Nanobody edits against a pterin pyrophosphokinase

A helical phenylalanine, with a methionine beside it, is the landmark of this site on 2-amino-4-hydroxy-6-hydroxymethyldihydropteridine pyrophosphokinase from an unclassified Candidatus Omnitrophota bacterium. The binder is a nanobody of 120 residues. Every structure here is predicted, and each edit's effect is inferred from a computed interface score rather than measured.

Target sequence, possibly a single domain: MPVCYLGIGSNLGKREKNIKEAIKRINALEETKVIAASGLIETEPIGGPAGQPLFLNGALKIKTKLNAAELLKRLKKIEQELGRVKAARFAARVIDLDILFYGNKIIKRKNLKVPHPRVFMREFVLRPLSELL

Starting nanobody: EVQLAESGGGLVEPGGSLRLSCAASGRISGIIASGWGRQAPGKQRELVATIFRRGGTFYVDSVKGRFTISRDNAKNTVYLQMNSLKPEDTAVYYCNAYDVDPGSPDGLSWGQGTQVTVSS

Computed backbone of the complex, before any changes:
């Protein structure tokens, strides 16, 4: 059962509540358990216009028997379900979920790259992730 | 265009140690993480260890506590110290580098590999 690391973030609505709800839904996925969650840090959006809401960002350590493609599919479904309430109005996100590492695998597909290339550039990813490594 | 050159592989008895080196050259300013993967015969290439430009490290569970990744920025060289080697560590070890320069289609480069064999 591979150990995986996820990035999680929110900059719209009740950000902490959105993150807690996303964690609950991830933990409810079949063959999947959230083992640990990092603390949350507040960061400014990168590359966005001035005045965008601040992000809360964290990282998750999980175990899952879902393969990486199926895990991504389920994470995107959670994003859509939580984001459907407000996604049509703003570029801001109710919830963002990314796969950062999937066990020891190296995956290079069009919409799934693991390890995630941008994990290494972003302080808001690296700092929470380092709590769990 | 990053060029990665591995060295330090060889034959070692179980319980022994080896130190691998990976010298980076060419366009290295865009490298944000470096590391090692390995591929045993008949298996897919897997991650081993990663060192981030900002100093954090990641190890896969099978090598945690036995392998140490480090970097010498003056030499543009990444090292993998492998202690307490086991037969299942036998593989070709590949250095890698993550480069997220805009316009890079892949972002991940690999060296040519160095053979590590752990056998009695």
């Amino acid at each position: 059962m591979p150990v995986c690391y996820l990035g999680i973030g929110s900059n719209l609505g009740k950000r902490e509540k959105n993150i807690k709800e996303a964690i609950k839904r991830i933990n409810a996925l079949e063959e999947t358990k959230v083992i640990a969650a990092s603390g949350l840090i507040e960061t400014e959006p990168i590359g966005g216009p001035a005045g965008q809401p601040l992000f809360l960002n964290g990282a998750l350590k999980i175990k899952t028997k879902l393969n990486a493609a199926e895990l991504l599919k389920r994470l995107k479904k959670i994003e859509q379900e939580l984001g459907r309430v407000k996604a049509a109005r703003f570029a801001a996100r109710v919830i963002d979920l990314d796969i950062l590492f999937y066990g020891n695998k190296i995956i290079k597909r069009k919409n799934l790259k693991v390890p995630h290339p941008r994990v290494f550039m972003r302080e808001f990813v690296l700092r929470p992730l380092s709590e769990l490594l | 265009e990053v060029q990665l050159a591995e060295s330090g592989g060889g034959l070692v008895e179980p319980g022994g140690s080896l130190r691998l080196s990976c010298a980076a050259s060419g366009r290295i300013s865009g490298i944000i993480a470096s590391g090692w993967g390995r591929q045993a015969p008949g298996k897919q290439r897997e991650l081993v260890a990663t060192i981030f430009r900002r100093g954090g490290t990641f190890y896969v569970d099978s090598v945690k506590g036995r392998f140490t990744i480090s970097r010498d920025n003056a030499k543009n060289t990444v090292y993998l110290q492998m202690n307490s080697l086991k037969p299942e560590d036998t593989a070709v070890y590949y250095c890698n580098a993550y480069d997220v320069d805009p316009g890079s289609p892949d972002g991940l480069s690999w060296g040519q590999g160095t053979q590590v064999t752990v056998s009695s």

Residues are numbered sequentially along each chain, not by an antibody scheme. At the start, the target's Phe120 lies against binder Ile32 (CDR1), Phe52 (CDR2) and Tyr98 (CDR3). The nanobody's framework meets the target's loop around Asn104, and salt bridges reach target Glu123 and Lys108. All edits are in the binder. Each mutant is made from and compared with the reference, the best design so far.

Mutant 1. Gly56Leu adds a side chain in CDR2, where the glycine has no consistent contact with the target. The mutant is superior by the score. Leu56 reaches target Leu126, Ser130 and Leu133, so the gain probably comes from covering a largely nonpolar patch that glycine cannot fill. This becomes the reference.

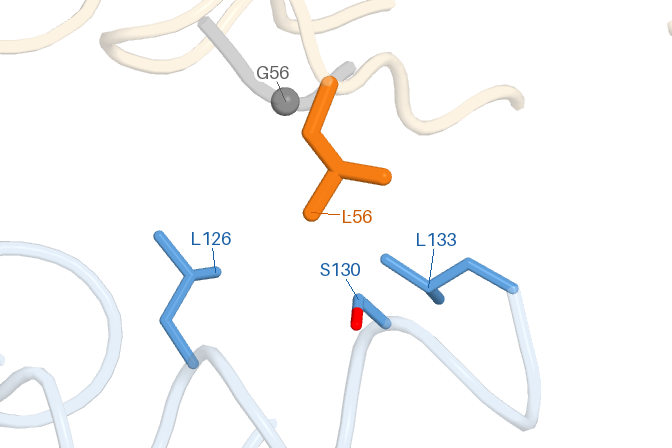
Gly56Leu beside target Leu126, Ser130 and Leu133, with the old residue in gray, the new one in orange and the target's residues in blue. The close-ups each come from a single predicted structure, whose polar contacts are dashed; the text follows the consensus of the predictions, so the two can differ.

Mutant 2. Phe58Leu replaces a CDR2 ring that rests against target Tyr5, Phe101 and Leu133. The edit is expected to reduce affinity sharply. Leucine still touches Phe101 and Leu133 but misses Tyr5, which suggests that hydrophobicity is not enough and that this spot needs the reach and flat face of a ring. The reference stands.

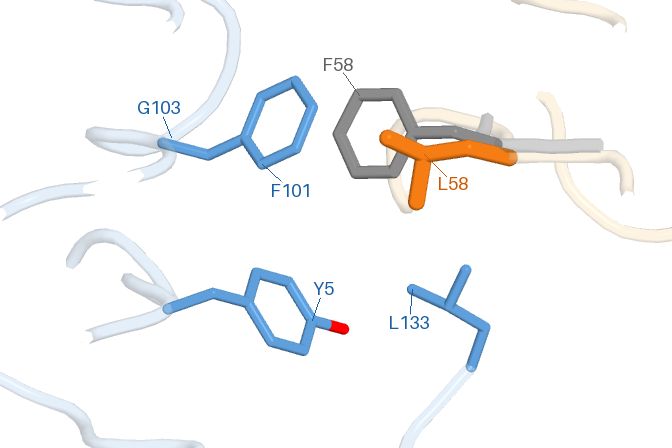
Phe58Leu with target Tyr5, Phe101, Gly103 and Leu133.

Mutant 3. Phe58Asp puts a short acidic side chain in place of the same ring, among target Tyr5, Phe101 and Leu133. By the score it is far inferior, and the edit is dropped. No reliable arrangement of the complex emerges, so there are no new contacts to read. Burying a carboxylate against nonpolar groups would cost its hydration and return little.

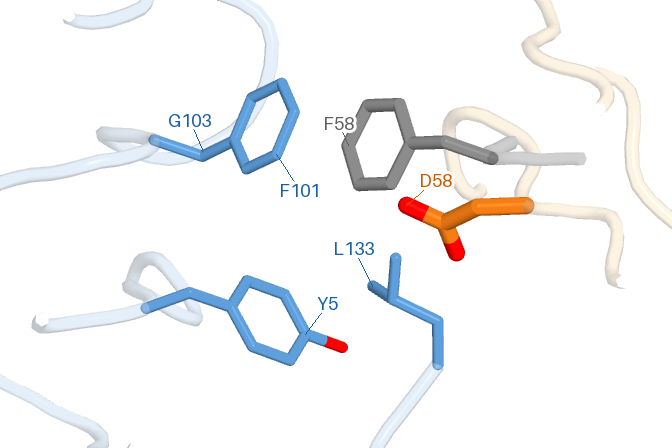
Phe58Asp near target Tyr5, Phe101, Gly103 and Leu133.

Mutant 4. Arg54Pro removes the CDR2 arginine that forms a salt bridge with target Glu123. Predicted affinity is essentially unchanged. Proline leans on target Leu126 instead; either this nonpolar contact offsets the lost charge pair, or the pair contributes little to begin with. The reference keeps Arg54.

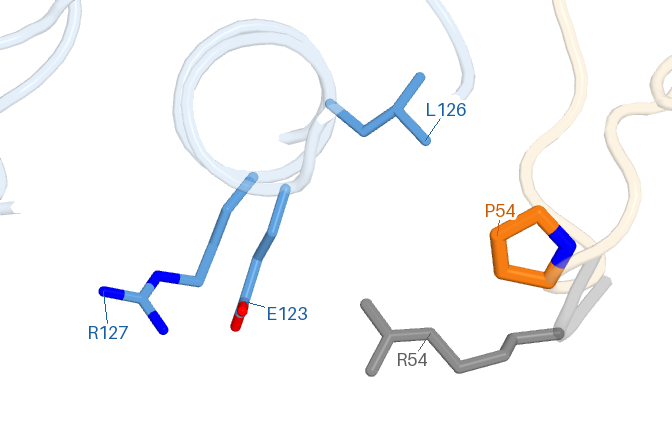
Arg54Pro with target Glu123, Leu126 and Arg127.

Mutant 5. Ala33Val enlarges a CDR1 residue that touches target Phe120 in the reference. The score is about level. Valine makes no lasting contact, but its surroundings adjust: binder Ser34 and Thr50 meet Phe120, and binder Phe52 gains target Phe101. Meanwhile binder Ile32 loses target Met121, and binder Phe58 loses target Tyr5. Gains and losses seem to cancel, and Ala33 stays.

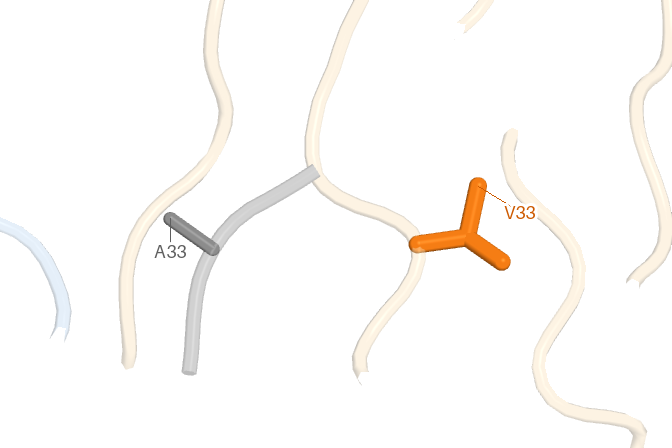
Ala33Val, with the old binder laid onto the new pose and no target residue near enough to draw.

Mutant 6. Ala33Val, Phe52Ile and Tyr98Met together alter three residues that touch target Phe120, with Phe52 also reaching target Val119 and Leu126. A large reduction in affinity is expected. The nanobody shifts on the target: Val33 has no stable partner, Ile52 keeps Phe120 and Leu126 but not Val119, and Met98 only grazes target Pro117. Binder Leu56 also comes off target Leu126, and binder Phe58 off target Tyr5. Removing two rings around Phe120 may loosen the fit, although no single edit can be blamed. None is kept.

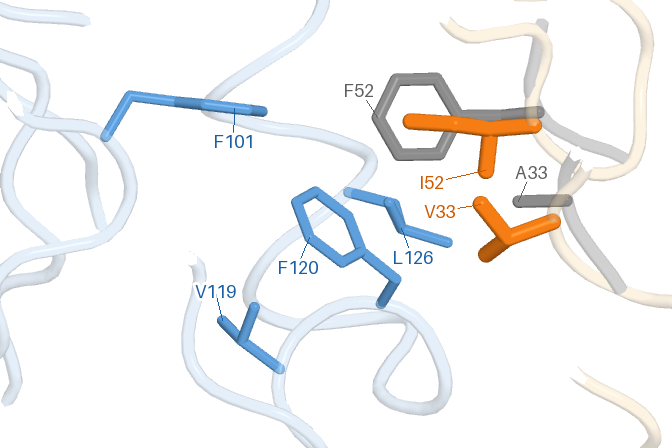
Phe52Ile and Ala33Val with target Phe101, Val119, Phe120 and Leu126.

Mutant 7. Phe58His, Tyr98Phe and Asp106Glu change, respectively, the ring against target Tyr5, Phe101 and Leu133, the ring against target Phe120, and the CDR3 salt bridge to target Lys108. The combination is much inferior by the score and is set aside. His58 retains only Leu133, while Phe98 touches Phe120 and target Pro115. Glu106 merely brushes Lys108 and target Pro117, and binder Leu56 loses target Leu126. The smaller, more polar ring at 58 is a plausible cause, given the earlier substitutions there, but the missing salt bridge may also matter.

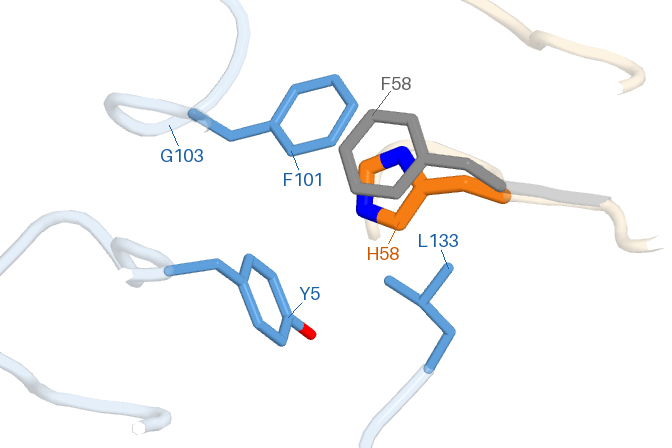
Phe58His with target Tyr5, Phe101, Gly103 and Leu133.

Mutant 8. Phe52Ile, Leu56Thr and Tyr98Phe are combined. In the reference, Phe52 contacts target Val119, Phe120 and Leu126; Leu56 covers target Leu126, Ser130 and Leu133; and Tyr98 meets Phe120. Affinity is expected to fall steeply, so the reference holds. The predicted placement is too uncertain to assign contacts. Shrinking both CDR2 residues over Leu126 could strip away much of the nonpolar contact, but the three effects cannot be separated.

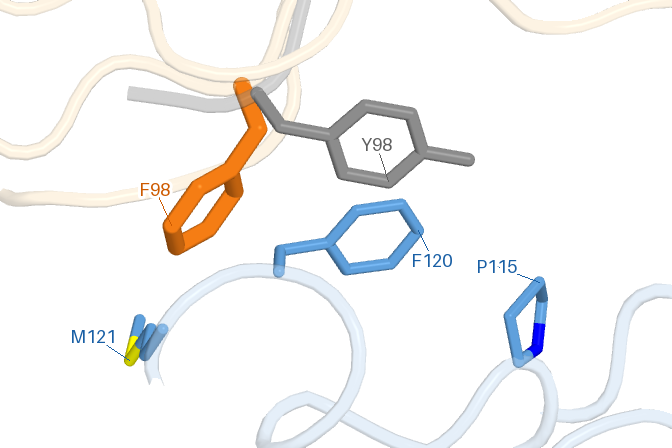
Tyr98Phe, with the mutant laid onto the earlier design's pose, near target Pro115, Phe120 and Met121.

Mutant 9. Tyr98Val, made alone, exchanges the CDR3 ring beside target Phe120 for a small branched side chain. The mutant and the reference are comparable by the score. Valine still touches Phe120, which suggests that a modest nonpolar contact suffices here and that neither ring nor hydroxyl is essential. Tyr98 is retained.

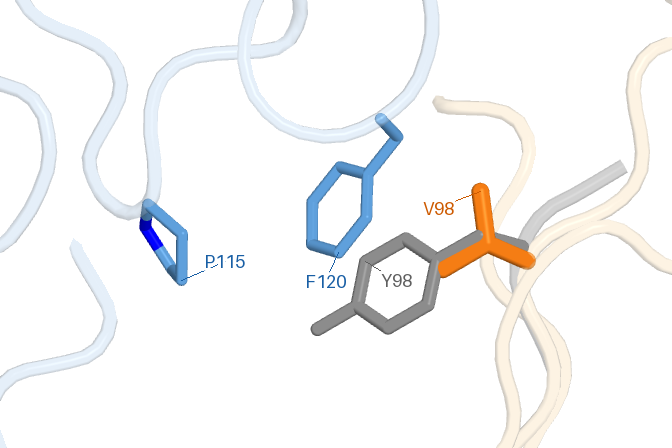
Tyr98Val with target Pro115 and Phe120.

Mutant 10. Phe58Asn sets a small, neutral amide where the ring meets target Tyr5, Phe101 and Leu133. It proves far inferior by the score, and the complex cannot be placed with confidence. Asparagine resembles aspartate without the charge, so charge alone is unlikely to explain mutant 3; both lack the ring's broad nonpolar surface. Phe58 stays.

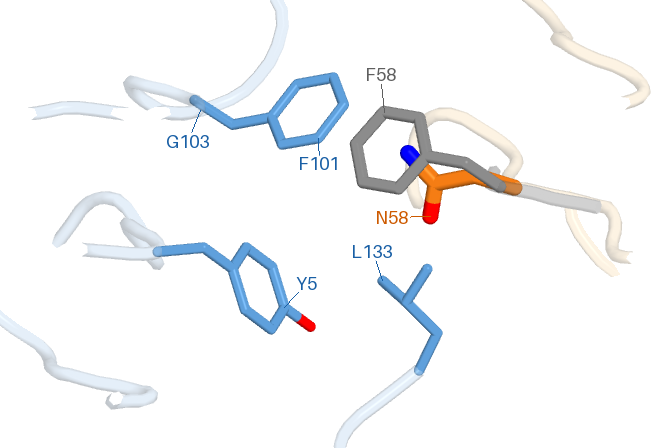
Phe58Asn near target Tyr5, Phe101, Gly103 and Leu133.

Mutant 11. Phe58Gln offers a longer, more flexible amide to the ring's partners, target Tyr5, Phe101 and Leu133. This edit is expected to reduce affinity greatly and is discarded. Again the prediction settles on no dependable binding mode. An extra methylene apparently cannot stand in for an aromatic face.

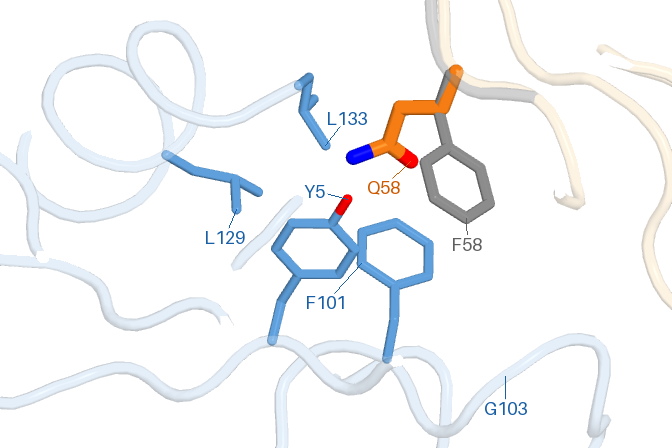
Phe58Gln, with the mutant laid onto the earlier design's pose, near target Tyr5, Phe101, Gly103, Leu129 and Leu133.

Mutant 12. Ala33Leu puts a bulkier residue in place of the alanine next to target Phe120. No clear change in affinity is expected. Like valine, leucine finds no steady partner. Binder Ser34 and Thr50 again take up Phe120, binder Phe52 gains target Phe101, and binder Ile32 gives up target Met121. Bulk at 33 seems to rearrange neighboring contacts without adding any of its own, and the reference is unchanged.

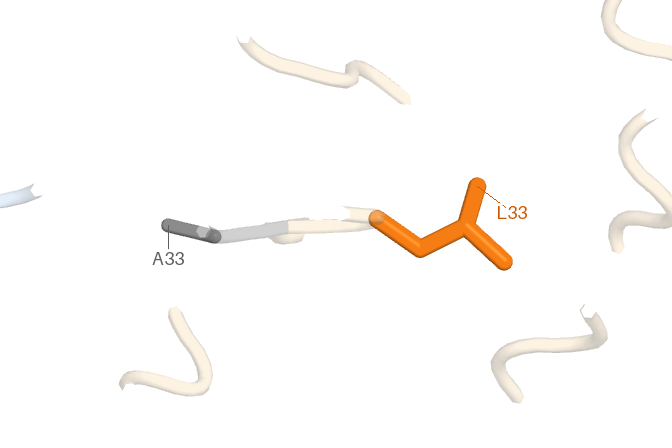
Ala33Leu, with the old binder laid onto the new pose and no target residue within drawing range.

Mutant 13. Ile32Leu moves the branch point of a CDR1 side chain that touches target Phe120 and Met121. The edit is expected to enhance affinity. Leu32 contacts only Met121, so the contacts do not explain the gain; a more comfortable fit for the loop is one possibility. The reference now carries Leu32 and Leu56.

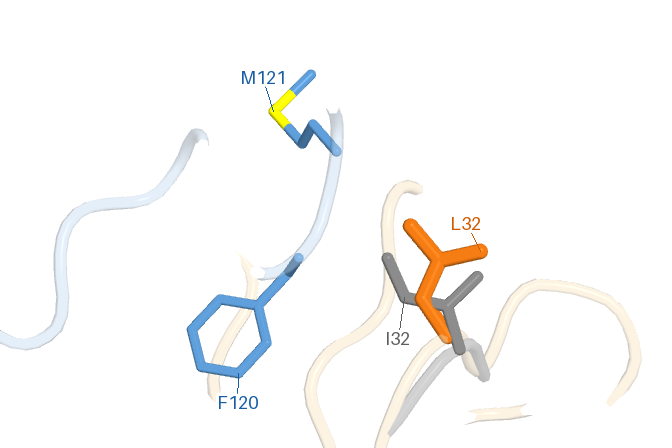
Ile32Leu with target Phe120 and Met121.

Mutant 14. Ala33Val is made again, now next to Leu32, replacing the alanine that touches target Phe120. This time the mutant is inferior by the score. Val33 remains out of steady contact, and binder Ser34, Thr50 and Phe52 make the same gains as in mutant 5, but the salt bridge from binder Asp106 to target Lys108 disappears. That loss may tip the balance, and the effect of this edit evidently depends on its background. Ala33 is kept.

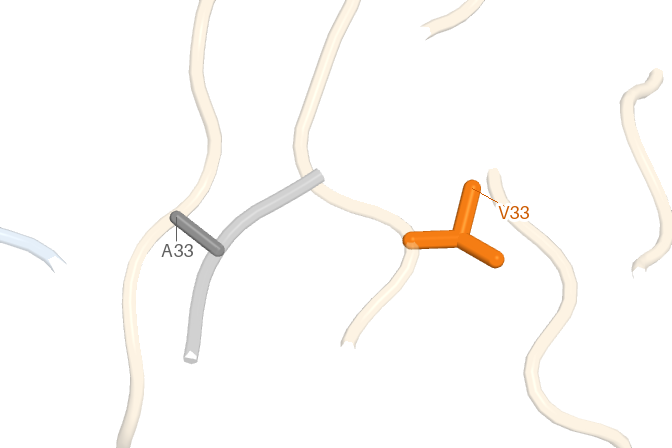
Ala33Val in the Leu32 background, with the old binder laid onto the new pose and no target residue close enough to show.

Mutant 15. Phe52Pro, Arg54Asn and Phe58Trp all fall in CDR2. Phe52 contacts target Val119, Phe120 and Leu126, Arg54 pairs with target Glu123, and Phe58 meets target Tyr5, Phe101 and Leu133. The score puts this mutant far below the reference, which stays. Pro52 holds only Phe120, Asn54 skims Glu123 and Leu126, and Trp58 misses Tyr5 despite its size. Binder Thr50 gains Phe120, but binder Leu56 loses Leu126. Thinner coverage of the target's nonpolar face is a likely reason, though the edits are not isolated.

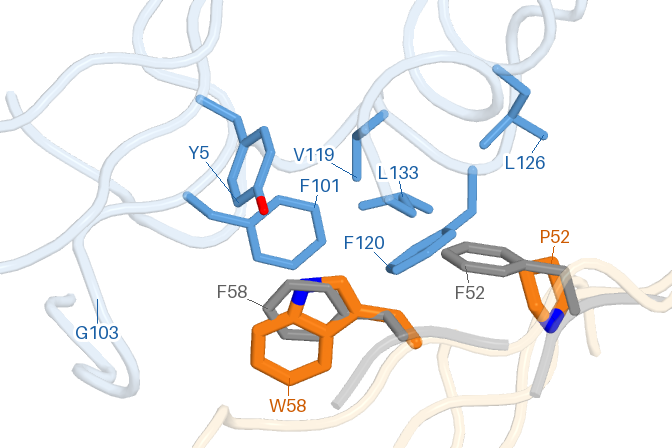
Phe58Trp and Phe52Pro with target Tyr5, Phe101, Val119, Phe120, Leu126 and Leu133.

Mutant 16. Phe52Leu alone replaces the ring spanning target Val119, Phe120 and Leu126. A marked reduction in affinity is expected. Leucine keeps Phe120 and Leu126 but falls short of Val119, and a new hydrogen bond from binder Arg53 to the Phe120 backbone does not compensate. In this background the smaller side chain may leave a gap by Val119. The reference keeps Phe52.

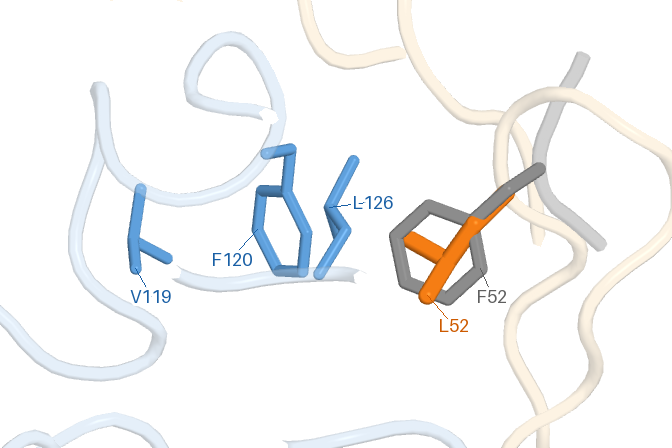
Phe52Leu with target Val119, Phe120 and Leu126.

Mutant 17. Phe52Leu is joined by Phe58Tyr and, in CDR3, Leu108Glu. Beforehand, Phe52 touches target Val119, Phe120 and Leu126, Phe58 touches target Tyr5, Phe101 and Leu133, and binder Leu108 only just reaches target Lys108. The mutant is superior by the score and becomes the reference. Leu52 now reaches all three of the old ring's partners. Tyr58 preserves its ring contacts and adds a hydrogen bond to the backbone of target Gly103. Glu108 takes over the Lys108 salt bridge from binder Asp106, while binder Arg53 hydrogen-bonds to the backbone of target Phe120 and Met121. Since Phe52Leu alone scores so poorly, one or both of the other edits must reverse its effect, perhaps by seating the binder so that leucine fits. Their separate shares are unknown.

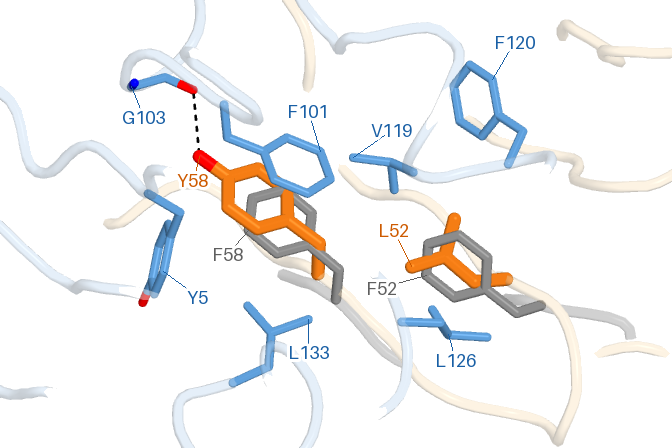
Phe58Tyr and Phe52Leu with target Tyr5, Phe101, Gly103, Val119, Phe120, Leu126 and Leu133.

Mutant 18. Leu32Phe, Leu56Ala and Tyr98Ile are made together. Leu32 touches target Met121, Leu56 covers target Leu126, Ser130 and Leu133, and Tyr98 now contacts both Met121 and target Phe120. The set is expected to reduce affinity and is not adopted. Phe32 keeps Met121, Ala56 retains only Ser130, and Ile98 moves to target Pro117. Binder Thr50 gains target Phe101, and the backbone of binder Pro105 hydrogen-bonds to target Arg118. However, binder Ala33 and Arg53 let go of Phe120, and binder Leu52 of target Val119. Uncovering the two target leucines would undo the apparent gain of mutant 1, though the loosening around Phe120 may contribute too.

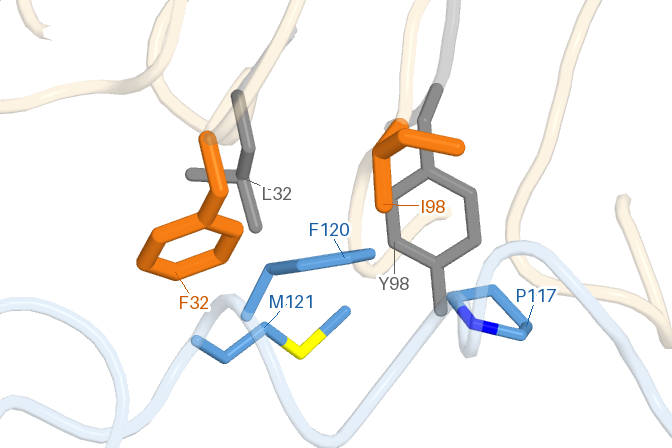
Tyr98Ile and Leu32Phe with target Pro117, Phe120 and Met121.

The best design overall is mutant 17, which differs from the start by Ile32Leu, Phe52Leu, Gly56Leu, Phe58Tyr and Leu108Glu. It is far superior to the starting nanobody by the score, and its interface is predicted with confidence.

Final nanobody: EVQLAESGGGLVEPGGSLRLSCAASGRISGILASGWGRQAPGKQRELVATILRRGLTYYVDSVKGRFTISRDNAKNTVYLQMNSLKPEDTAVYYCNAYDVDPGSPDGESWGQGTQVTVSS

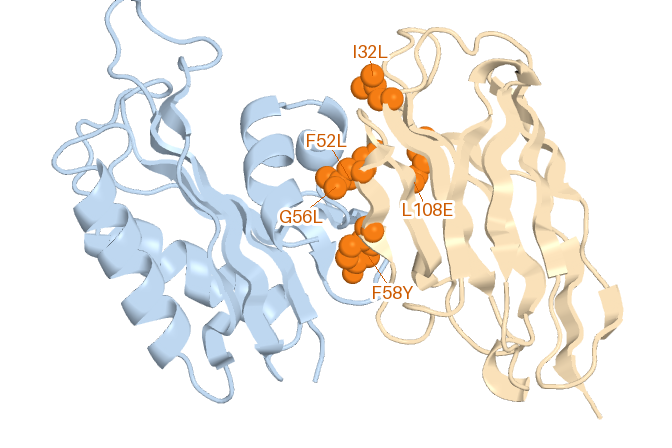
The whole final complex, with the target in pale blue, the binder in pale orange and the side chains that differ from the start as orange spheres.

The predictions favor a binder that covers this target's nonpolar face chiefly with CDR2. Binder position 58 wants a six-membered aromatic ring against target Tyr5, Phe101 and Leu133, and tyrosine can also bond to the Gly103 backbone. Position 56 favors leucine over target Leu126, Ser130 and Leu133. Position 52 needs a hydrophobic side chain spanning target Val119, Phe120 and Leu126: phenylalanine does so, and leucine does only alongside Tyr58 and Glu108.

Around target Phe120 and Met121, the predictions prefer leucine to isoleucine at binder position 32, give no reason to enlarge Ala33, and accept tyrosine or valine at 98. At the edges, the best design pairs binder Glu108 with target Lys108 and uses binder Arg53 for backbone hydrogen bonds, while the Arg54 salt bridge appears replaceable. Framework residues Arg45, Glu46, Leu47, Val60 and Trp110 meet the target around Asn104 and Ile106 but are untested. The changes to avoid, by these predictions, are aliphatic, acidic or amide side chains at 58, shrinking 52 on its own, and combinations that pull position 56 off the target's leucines.